# Recognition of a PadR regulator domain by an antibody Fv

Target, the N-terminal domain-containing PadR transcription regulator of Ferroacidibacillus organovorans: MQIDFGGLIILEGQMVKGFIDGILLSILSERESYGYDMMKTVQERTDRQLEIKEGTLYPALRRLEAEGFIVGKWATHEQGARRRYYHITQNGKNELQRMKASWSKNYRIINTFLKEDYSL

Starting antibody Fv: VH: EVQLVESGPSLVKPSQTLSLTCSVTGDSITDEVWNWIRKFPGNKLEFMGYIDDDGSTYYKPSLKSRISITRDTSKNQYFLQLNSVTAEDTATYYCARIFYENGSDENAFDYWGQGTSVTVSS VL: DIQMTQTTSSLSASLGDGITISCRASQDIENELNWYQQKPDGTVKLLIYYASKLYSGVPSRFSGSGSGTDYSLTISNLEQEDIATYFCQQSDKLPYTFGGGTKLEIK

Modelled complex:
């Protein structure tokens, strides 16, 4: 599977996994959230160019929790529904910063050779 | 109807690699989360790990140095490899699907294979 | 890892009776508790998820209850087809873990 991120093609596997994890940690660094809200946030902020399926989202949240990057708790929303809310931990914030640095480095390296010419 | 069928050897020698296949029909392995679970003699069940619809994996920490879960999406199959087996790995091995409640983090194993019995012995 | 305990390994009951199977978690699992039935032929089916939600197609004589660390599966009006081993499983924290099972026999 290939994912296009503004002219950067990311092949499936480790890169896709690290990308989804980073997106979720980034959302949770702004505020606590729950799975459906995070799916909606990704769709809205990317103008529906990225859709995270439940079979990717929820396993990723549980993996991130198992690694100590986030904490999940069930709570009743003011409007009645029970949601599992997640908040980022300090270890999660540290991991997010590591992911951002790694991404920035990879982006610069790849753009050395694969940058599209938009100066026409 | 979703069906899962395990296949592989029923006897493996100690120190060898156990390799099992789960063949899935009635569902696409790129759409769901797929698991390996084993039942030891004495009825103890152990969750081993999963591969999700994006191909990302999780492994139980005690198995992490020995386990690999992979898939072949063109055949609609996923696989277990367990290295350096001992008699303690003698068990019935199941593949299973996890479902998520619509719009919720609630989850459970809703479809299981029949299981395949594996004995590790000289 | 969260330990799941089913202290009763075996139960006997008569057709038409009700029985209750207990499951205890080593910590609060916030109702993330599932129940499975394994028939003698090896077939495994999901019965109850999230402590008390009945899975589609499961007879209503199965019900689940509990919270915190203590959970129960109740089977009313026992039928011959209920001869099986019943397992609880927590889905609160990876790795997911199972109880030791409770074998039901019908006299």
């Amino acid at each position: 599977m290939q994912i296009d991120f503004g002219g950067l093609i990311i092949l499936e596997g480790q890169m896709v996994k690290g990308f989804i994890d980073g997106i979720l940690l980034s959302i949770l660094s702004e505020r606590e959230s729950y799975g459906y809200d995070m799916m909606k946030t990704v769709q809205e902020r990317t103008d529906r160019q990225l859709e995270i399926k439940e079979g990717t989202l929820y396993p990723a949240l549980r993996r991130l929790e198992a690694e100590g990057f986030i904490v999940g708790k069930w709570a009743t929303h003011e409007q009645g529904a029970r949601r599992r809310y997640y908040h980022i931990t300090q270890n999660g914030k540290n991991e997010l910063q590591r992911m951002k640095a790694s991404w920035s480095k990879n982006y610069r390296i790849i753009n050395t050779f694969l940058k599209e010419d938009y100066s026409l | 109807e979703v069906q899962l069928v395990e296949s592989g050897p029923s006897l493996v020698k100690p120190s060898q690699t156990l390799s099992l296949t789960c063949s899935v029909t009635g569902d696409s392995i790129t759409d769901e989360v797929w698991n390996w679970i084993r039942k030891f003699p004495g009825n103890k069940l152990e969750f081993m790990g999963y591969i999700d619809d994006d191909g990302s994996t999780y492994y139980k920490p005690s198995l992490k140095s020995r386990i690999s879960i992979t898939r072949d999406t063109s055949k609609n199959q996923y696989f277990l490899q367990l290295n350096s087996v001992t008699a303690e790995d003698t068990a019935t091995y199941y593949c299973a699907r996890i479902f998520y409640e619509n719009g919720s983090d609630e989850n459970a194993f809703d479809y299981w294979g029949q299981g395949t019995s594996v004995t590790v012995s000289s | 890892d969260i330990q799941m305990t089913q202290t009763t390994s075996s139960l006997s009951a008569s057709l038409g009776d009700g029985i209750t199977i207990s499951c205890r978690a080593s910590q609060d699992i916030e109702n993330e508790l599932n129940w499975y039935q394994q028939k003698p032929d090896g077939t495994v089916k999901l019965l109850i998820y999230y402590a008390s939600k009945l899975y589609s197609g499961v007879p209503s004589r199965f019900s689940g209850s509990g919270s915190g660390t203590d959970y129960s599966l109740t089977i009313s009006n026992l039928e011959q087809e209920d001869i099986a081993t019943y397992f609880c499983q927590q889905s609160d924290k990876l790795p997911y873990t199972f109880g030791g099972g409770t074998k039901l026999e019908i006299k």

The site included a helical surface bearing Gly55, Thr56, Tyr58, Pro59, Arg62 and Arg63, with Lys53 in an adjoining loop and Lys73, Trp74, Arg82, Arg84 and Tyr86 on strands. Antibody residues are marked HC (heavy chain) or LC (light chain) and numbered sequentially along each chain; unmarked residues belong to the target. All structures and binding outcomes were computed, not measured.

## Trial 1. HC E101K and LC E32Q

HC Glu101 only grazed Glu54, whereas LC Glu32 formed salt bridges with Arg62 and Arg84 and both packed against and hydrogen-bonded to Trp74. The variant was a far poorer predicted binder than the starting design, which remained the current lead. HC Lys101 made no lasting contact, and LC Gln32 kept only the packing. Removing a charge between two arginines probably contributed, since an amide cannot form an ion pair.

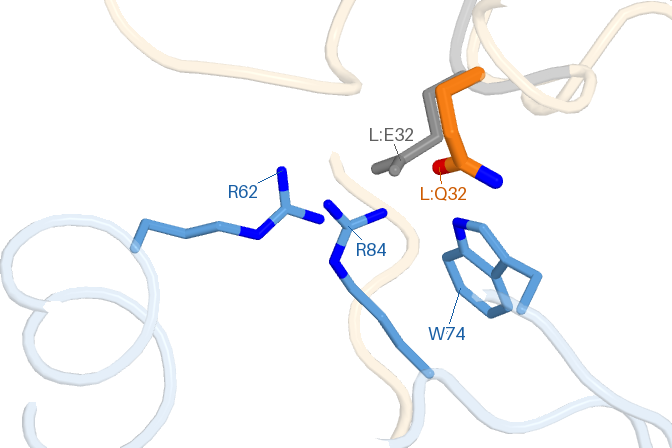
LC E32Q beside Arg62, Trp74 and Arg84, with the old side chain gray, the new one orange and target residues blue. These views use one predicted model apiece and draw its polar contacts as dashes; the text follows the consensus of the predictions, so the two can differ.

## Trial 2. HC V33P, Y50R and D105T

HC Val33 lay against Gly55 and Pro59, and HC Tyr50 against Pro59. HC Asp105 paired with Arg62, hydrogen-bonded to Tyr86 and packed against Tyr58, Trp74 and Arg84. The substitutions gave a much poorer predicted binder and were discarded. No reliable bound structure emerged, so contacts could not explain the result, although trading an acid for an added base plausibly suited this arginine-rich surface badly.

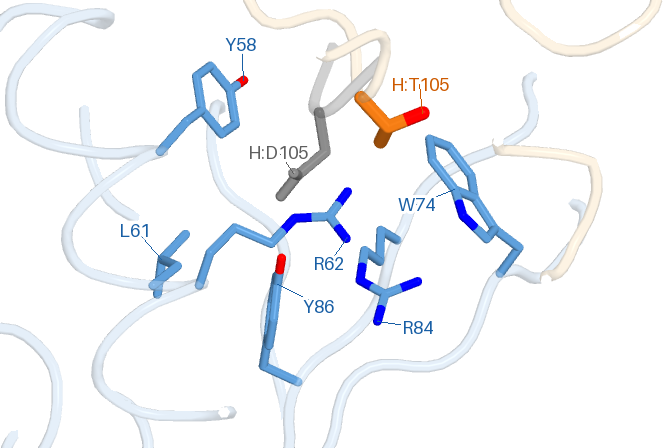
HC D105T, laid onto the earlier design's pose, near Tyr58, Arg62, Trp74, Arg84 and Tyr86.

## Trial 3. HC D53S and S56F

HC Asp53 hydrogen-bonded to Gly55 and Thr56, while HC Ser56 scarcely reached Lys17 and Arg63. This pair produced a better predicted binder, which became the current lead. HC Ser53 kept the backbone bond to Gly55, and HC Phe56 packed against Lys17 and Thr56. HC Asp54 gained bonds to Thr56, though HC Asp31 lost its salt bridge to Lys53. The ring may have buried surface that serine left exposed, but neither change was tested alone.

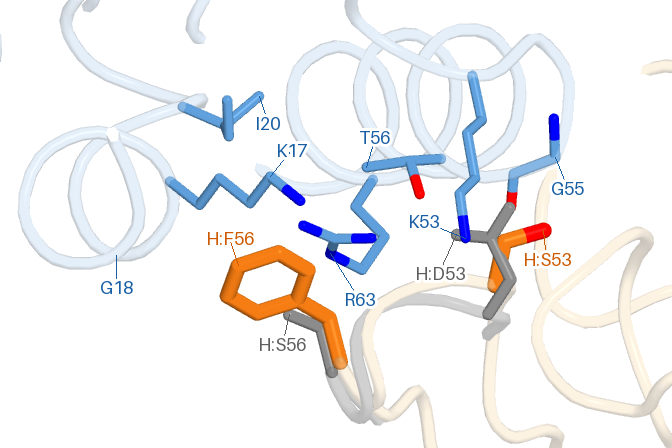
HC D53S and S56F near Lys17, Ile20, Lys53, Gly55 and Thr56.

## Trial 4. HC Y100F and LC K93R

HC Tyr100 rested on Tyr58 and Pro59; LC Lys93 paired with Glu65 while lying near the like charge of Arg84. The result was a comparable predicted binder, and the current lead stood. HC Phe100 preserved the packing, and LC Arg93 preserved both the salt bridge and the like-charge neighbor. The tyrosine hydroxyl appeared dispensable, and either base seemed to serve.

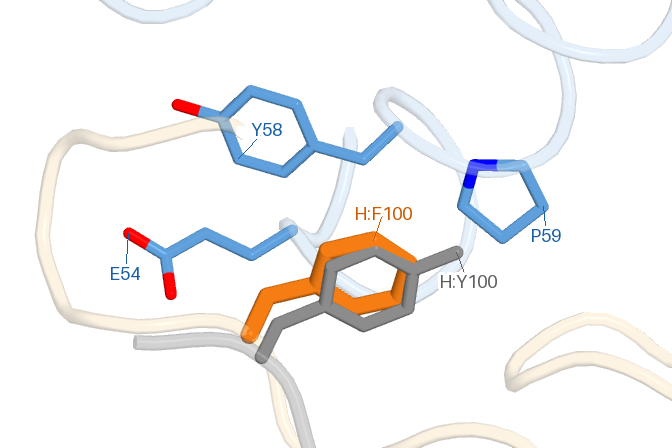
HC Y100F beside Glu54, Tyr58 and Pro59.

## Trial 5. HC D31E and D105W

HC Asp31 now made only marginal contact with Lys53, while HC Asp105 sat among Tyr58, Arg62, Trp74, Arg84 and Tyr86. A far poorer predicted binder resulted, and both changes were dropped. HC Glu31 remained marginal. HC Trp105 packed on Trp74 and Arg82 but lost the Arg62 salt bridge and Tyr86 hydrogen bond. A bulky neutral ring probably could not replace a small carboxylate in this polar niche.

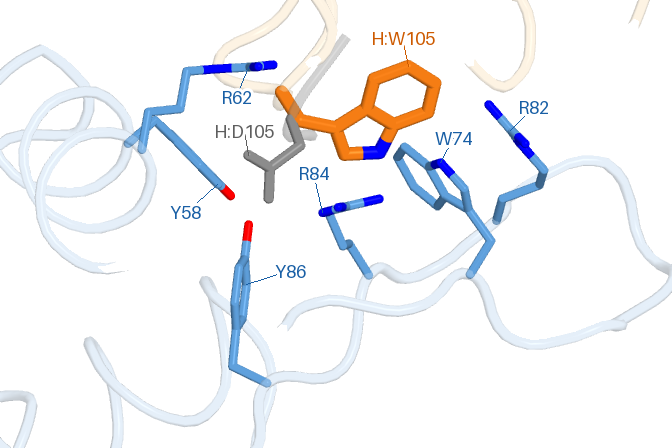
HC D105W among Tyr58, Arg62, Trp74, Arg82, Arg84 and Tyr86.

## Trial 6. HC D54G, E106I and N107L

HC Asp54 paired with Lys53 and bonded to Thr56. HC Glu106 packed on Trp74 and paired with Arg82, and HC Asn107 brushed Arg62. Together the changes made a better predicted binder, and all three entered the current lead.

HC Gly54 retained a backbone bond to Thr56, HC Ile106 packed on Trp74, and HC Leu107 stayed peripheral. Two salt bridges disappeared, but HC Asp31 regained Lys53, HC Tyr50 bonded to Arg63, and HC Ser53 bonded to the Thr56 backbone. Glycine may have let its loop settle more closely, and isoleucine may have suited the indole ring; their contributions could not be separated.

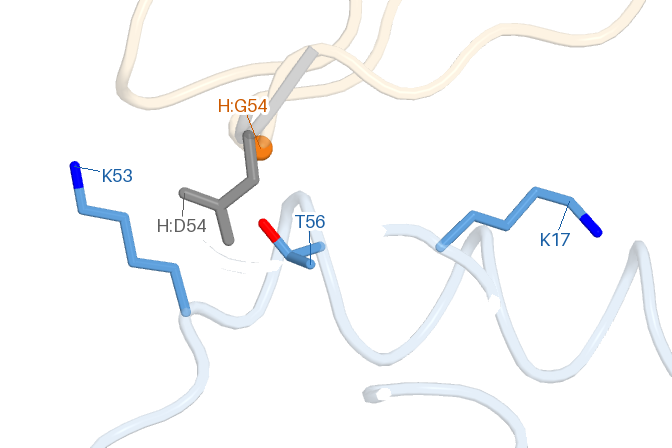
HC D54G near Lys17, Lys53 and Thr56.

## Trial 7. HC V33Y and LC S91G

HC Val33 packed on Gly55, and LC Ser91 bonded to Arg62 through its backbone. The variant, a much poorer predicted binder, was set aside. LC Gly91 kept that bond, but HC Tyr33 packed on Pro59 instead of Gly55, and HC Tyr50 and LC Leu94 lost contact with Arg63. The larger ring may have disturbed the fit against the helix.

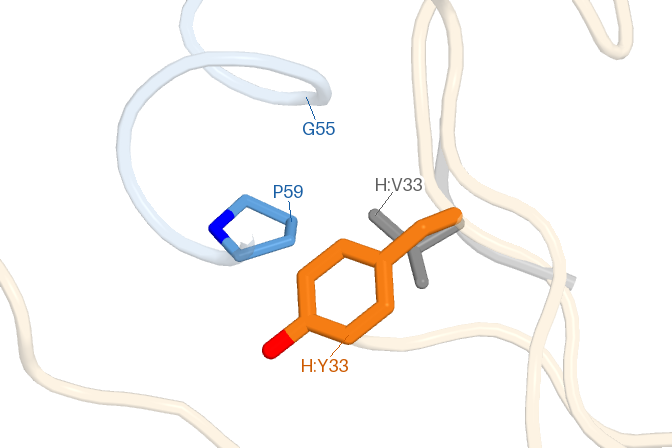
HC V33Y beside Gly55 and Pro59.

## Trial 8. HC Y50Q, S53N and T57N

HC Tyr50 touched Pro59 and bonded to Arg63, HC Ser53 bonded to Gly55 and Thr56, and HC Thr57 skimmed Arg63. The variant was neither a better nor a poorer predicted binder and was not retained. HC Gln50 and HC Asn57 hardly engaged the target, but HC Asn53 still bonded to Gly55 and Thr56. A compact polar residue apparently sufficed there.

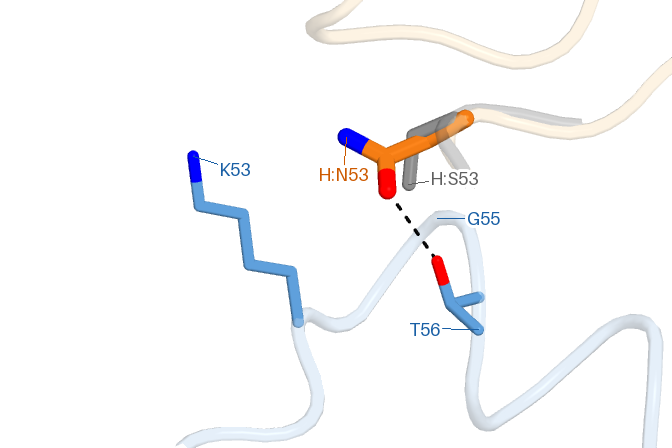
HC S53N near Lys53, Gly55 and Thr56.

## Trial 9. HC N102R and S104I

HC Asn102 lay at the fringe of Glu54, and the backbone of HC Ser104 bonded to Tyr58. An equivalent predicted binder emerged, leaving the current lead in place. HC Arg102 formed no salt bridge with Glu54. HC Ile104 exchanged the Tyr58 bond for packing on Trp74, which HC Asp105 relinquished, so gains and losses may have canceled.

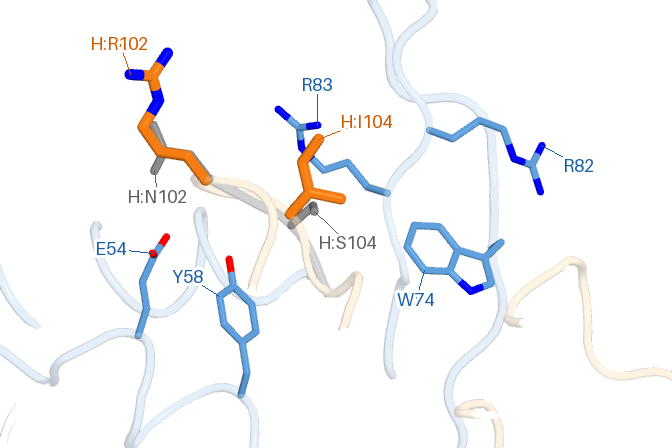
HC S104I and N102R near Glu54, Tyr58, Trp74, Arg82 and Arg83.

## Trial 10. HC G54P, N102L and S104V

HC Gly54 and HC Ser104 made backbone bonds to Thr56 and Tyr58, respectively, while HC Asn102 grazed Glu54. This combination was a poorer predicted binder and was dropped. HC Pro54, HC Leu102 and HC Val104 packed on Thr56, Glu54 and Trp74, respectively, but both backbone bonds vanished, as did the HC Thr30 and HC Asp31 links to Lys53. Because a similar change at HC position 104 had been tolerated, the rigid proline, which lacks a backbone NH, was the likelier cause.

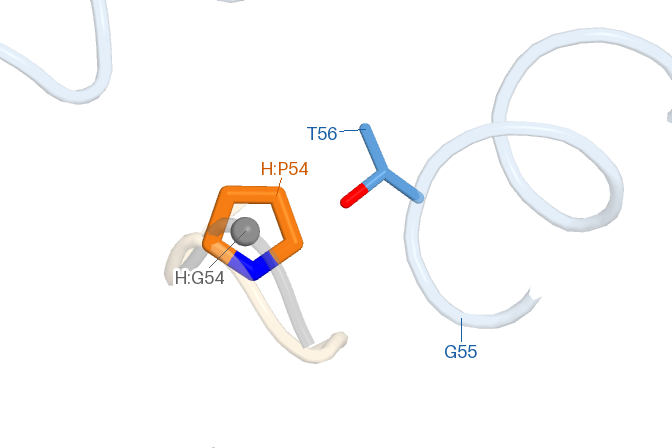
HC G54P beside Gly55 and Thr56.

## Trial 11. HC L107F with LC E30D and E32Y

HC Leu107 barely reached Arg62. LC Glu30 paired with Lys73 and Arg84, LC Glu32 paired with Arg62 and Arg84, and both packed on Trp74. The changes yielded a poorer predicted binder and were not kept. HC Phe107 packed on Arg62, and LC Tyr32 packed against and bonded to Trp74 and Arg84, but the shorter LC Asp30 fell almost out of contact. The added aromatic contacts apparently did not repay the lost salt bridges.

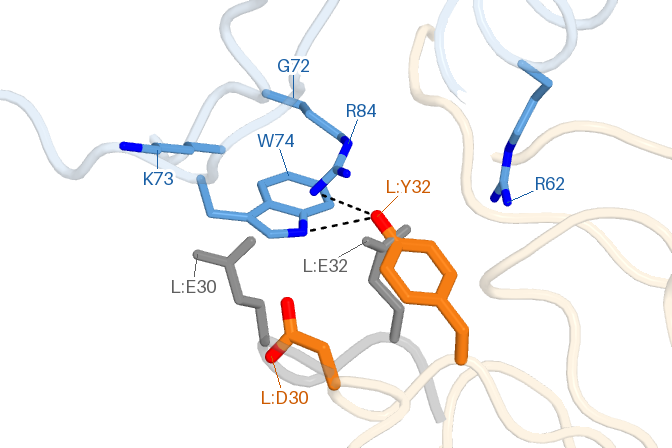
LC E32Y and E30D near Arg62, Lys73, Trp74 and Arg84.

## Trial 12. HC D105Y and LC E30M

HC Asp105 engaged Arg62 and Tyr86, and LC Glu30 engaged Lys73, Trp74 and Arg84. The variant proved a far poorer predicted binder, so the current lead was unchanged. HC Tyr105 packed extensively and even hydrogen-bonded to Arg62, but the salt bridge and Tyr86 bond were gone. LC Met30 only brushed Trp74. With two acids removed, packing seemed unable to substitute for complementary charge.

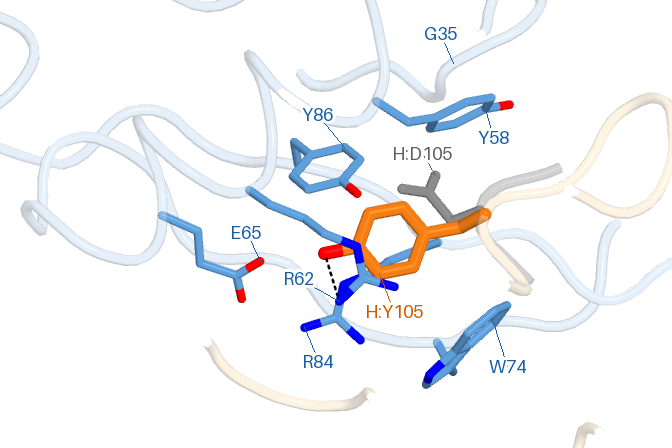
HC D105Y among Tyr58, Arg62, Trp74, Arg84 and Tyr86.

## Trial 13. HC Y50L and LC S91P

HC Tyr50 contacted Pro59 and Arg63, while the backbone of LC Ser91 bonded to Arg62. The pair gave a similar predicted binder and was not carried forward. HC Leu50 had no persistent target contact, which suggested that the tyrosine contributed little. LC Pro91 kept the Arg62 bond, presumably because proline retains the backbone carbonyl that accepts it.

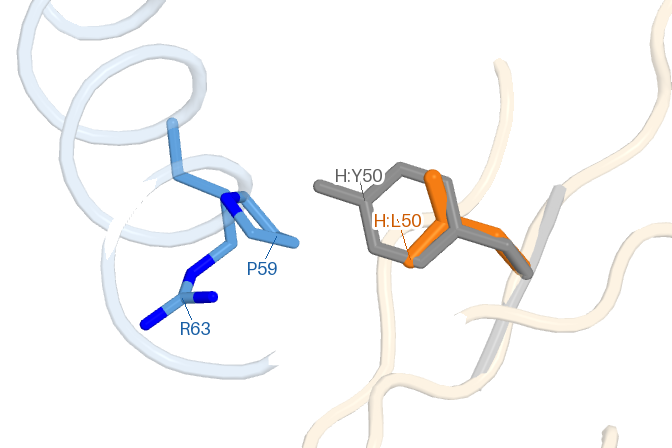
HC Y50L near Pro59 and Arg63.

## Trial 14. HC T30E, Y50H and G103S

HC Thr30 bonded through its backbone to Lys53, as did HC Gly103 to Glu54 and Arg83; HC Tyr50 met Pro59 and Arg63. As a predicted binder, the variant roughly matched the current lead, which was kept. HC Glu30 preserved the backbone bond without adding a salt bridge, HC His50 bonded to Arg63, and the HC Ser103 backbone switched to Tyr58. These positions seemed able to accommodate alternatives.

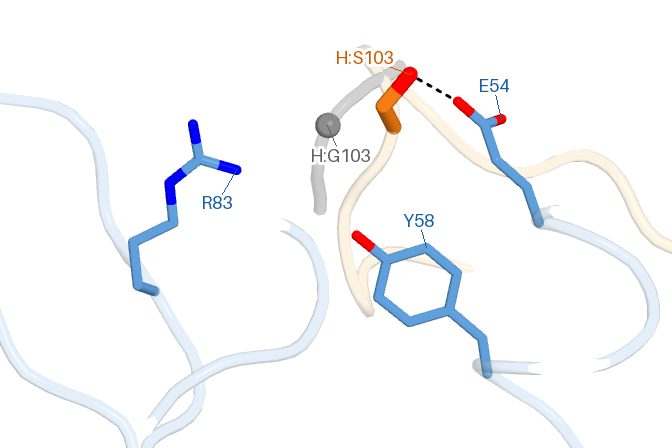
HC G103S near Glu54, Tyr58 and Arg83.

## Trial 15. HC S53P and G54D

HC Ser53 hydrogen-bonded to Gly55 and Thr56, and HC Gly54 added a backbone bond to Thr56. A much poorer predicted binder resulted and was discarded. HC Pro53 kept only packing on Gly55, although HC Asp54 touched Lys17 and bonded to Thr56. HC Phe56 lost its contact with Ile20. Earlier leads had carried HC Asp54, so the proline's disruption of hydrogen bonding probably mattered more.

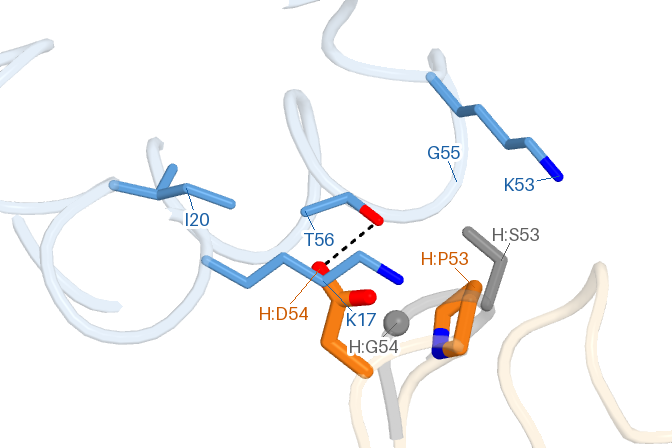
HC S53P and G54D near Lys17, Ile20, Lys53, Gly55 and Thr56.

## Trial 16. HC D105W with LC E30F and E32Y

HC Asp105, LC Glu30 and LC Glu32 all packed on Trp74 and between them paired with Arg62, Lys73 and Arg84. Replacing them with aromatics made a far poorer predicted binder, which was not retained. The complex could not be modeled with confidence, so new contacts were unknown. The outcome was consistent with a need for negative charge around this basic cluster.

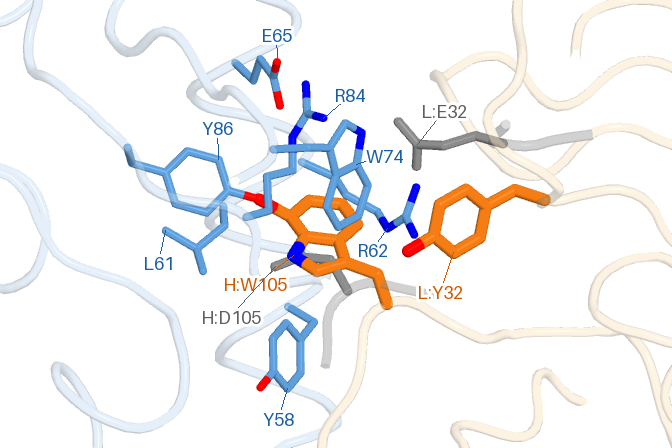
HC D105W and LC E32Y near Tyr58, Arg62, Trp74, Arg84 and Tyr86.

## Trial 17. HC S53R and Y58I

HC Ser53 bonded to Gly55 and Thr56, and HC Tyr58 lay against Arg63. The variant was a much poorer predicted binder than the current lead and was dropped. HC Ile58 still packed on Arg63, but HC Arg53 lost the hydrogen bonds and placed positive charge beside Lys53, which lost its links to HC Thr30 and HC Asp31. Bulk and repulsion probably both worked against the arginine.

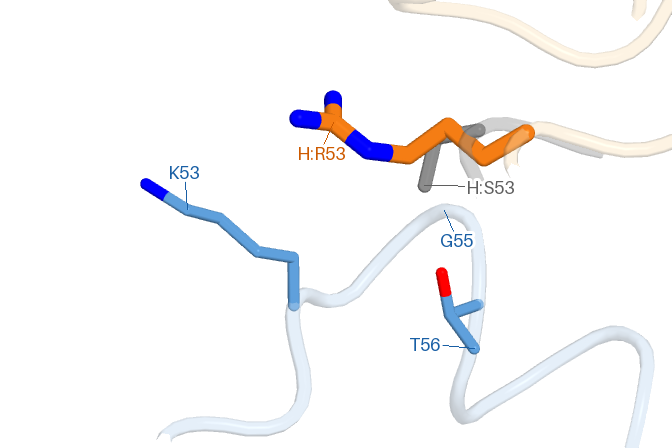
HC S53R beside Lys53, Gly55 and Thr56.

## The final design

The best design came from trial 6 and carried HC D53S, D54G, S56F, E106I and N107L. It was a far better predicted binder than the start, with a confidently modeled interface.

Final sequence: VH: EVQLVESGPSLVKPSQTLSLTCSVTGDSITDEVWNWIRKFPGNKLEFMGYIDSGGFTYYKPSLKSRISITRDTSKNQYFLQLNSVTAEDTATYYCARIFYENGSDILAFDYWGQGTSVTVSS VL: DIQMTQTTSSLSASLGDGITISCRASQDIENELNWYQQKPDGTVKLLIYYASKLYSGVPSRFSGSGSGTDYSLTISNLEQEDIATYFCQQSDKLPYTFGGGTKLEIK

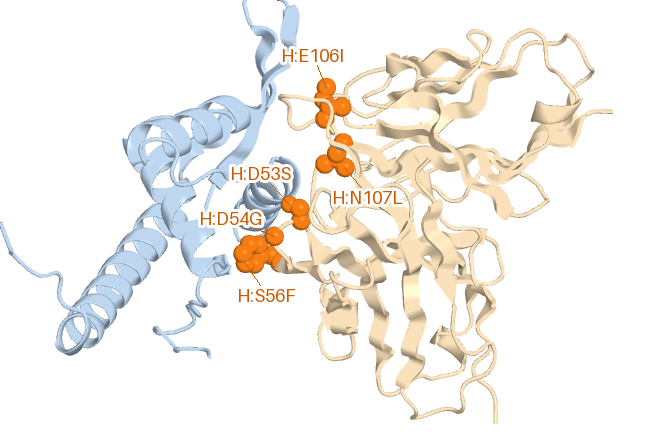
The final complex, with the target pale blue, the antibody pale orange and side chains differing from the start as orange spheres.

## What the target asked of a binder

The predictions favored acids facing the basic cluster around Trp74: HC Asp105 at Arg62 and Tyr86, LC Glu32 between Arg62 and Arg84, and LC Glu30 beside Lys73. Every variant replacing one of these was a poorer predicted binder, though each also carried other changes. Not every acid was needed, since those at HC positions 53, 54 and 106 were shed along the way.

At Gly55 and Thr56, the predictions favored a small hydrogen-bonding residue at HC position 53, serine or asparagine, followed by glycine. Nonpolar packing completed the fit: HC Phe56 against Val16, Lys17, Ile20 and Thr56, HC Val33 against Gly55, an aromatic at HC position 100 against Tyr58 and Pro59, and HC Ile106 against Trp74. HC Asp52 paired with Arg63 but was never varied, while HC position 50 tolerated glutamine, leucine and histidine.

The predictions argued against neutral or aromatic replacements for the central acids, proline at HC positions 33, 53 or 54, a large ring at HC position 33, and a bulky positive side chain beside the target's Lys53.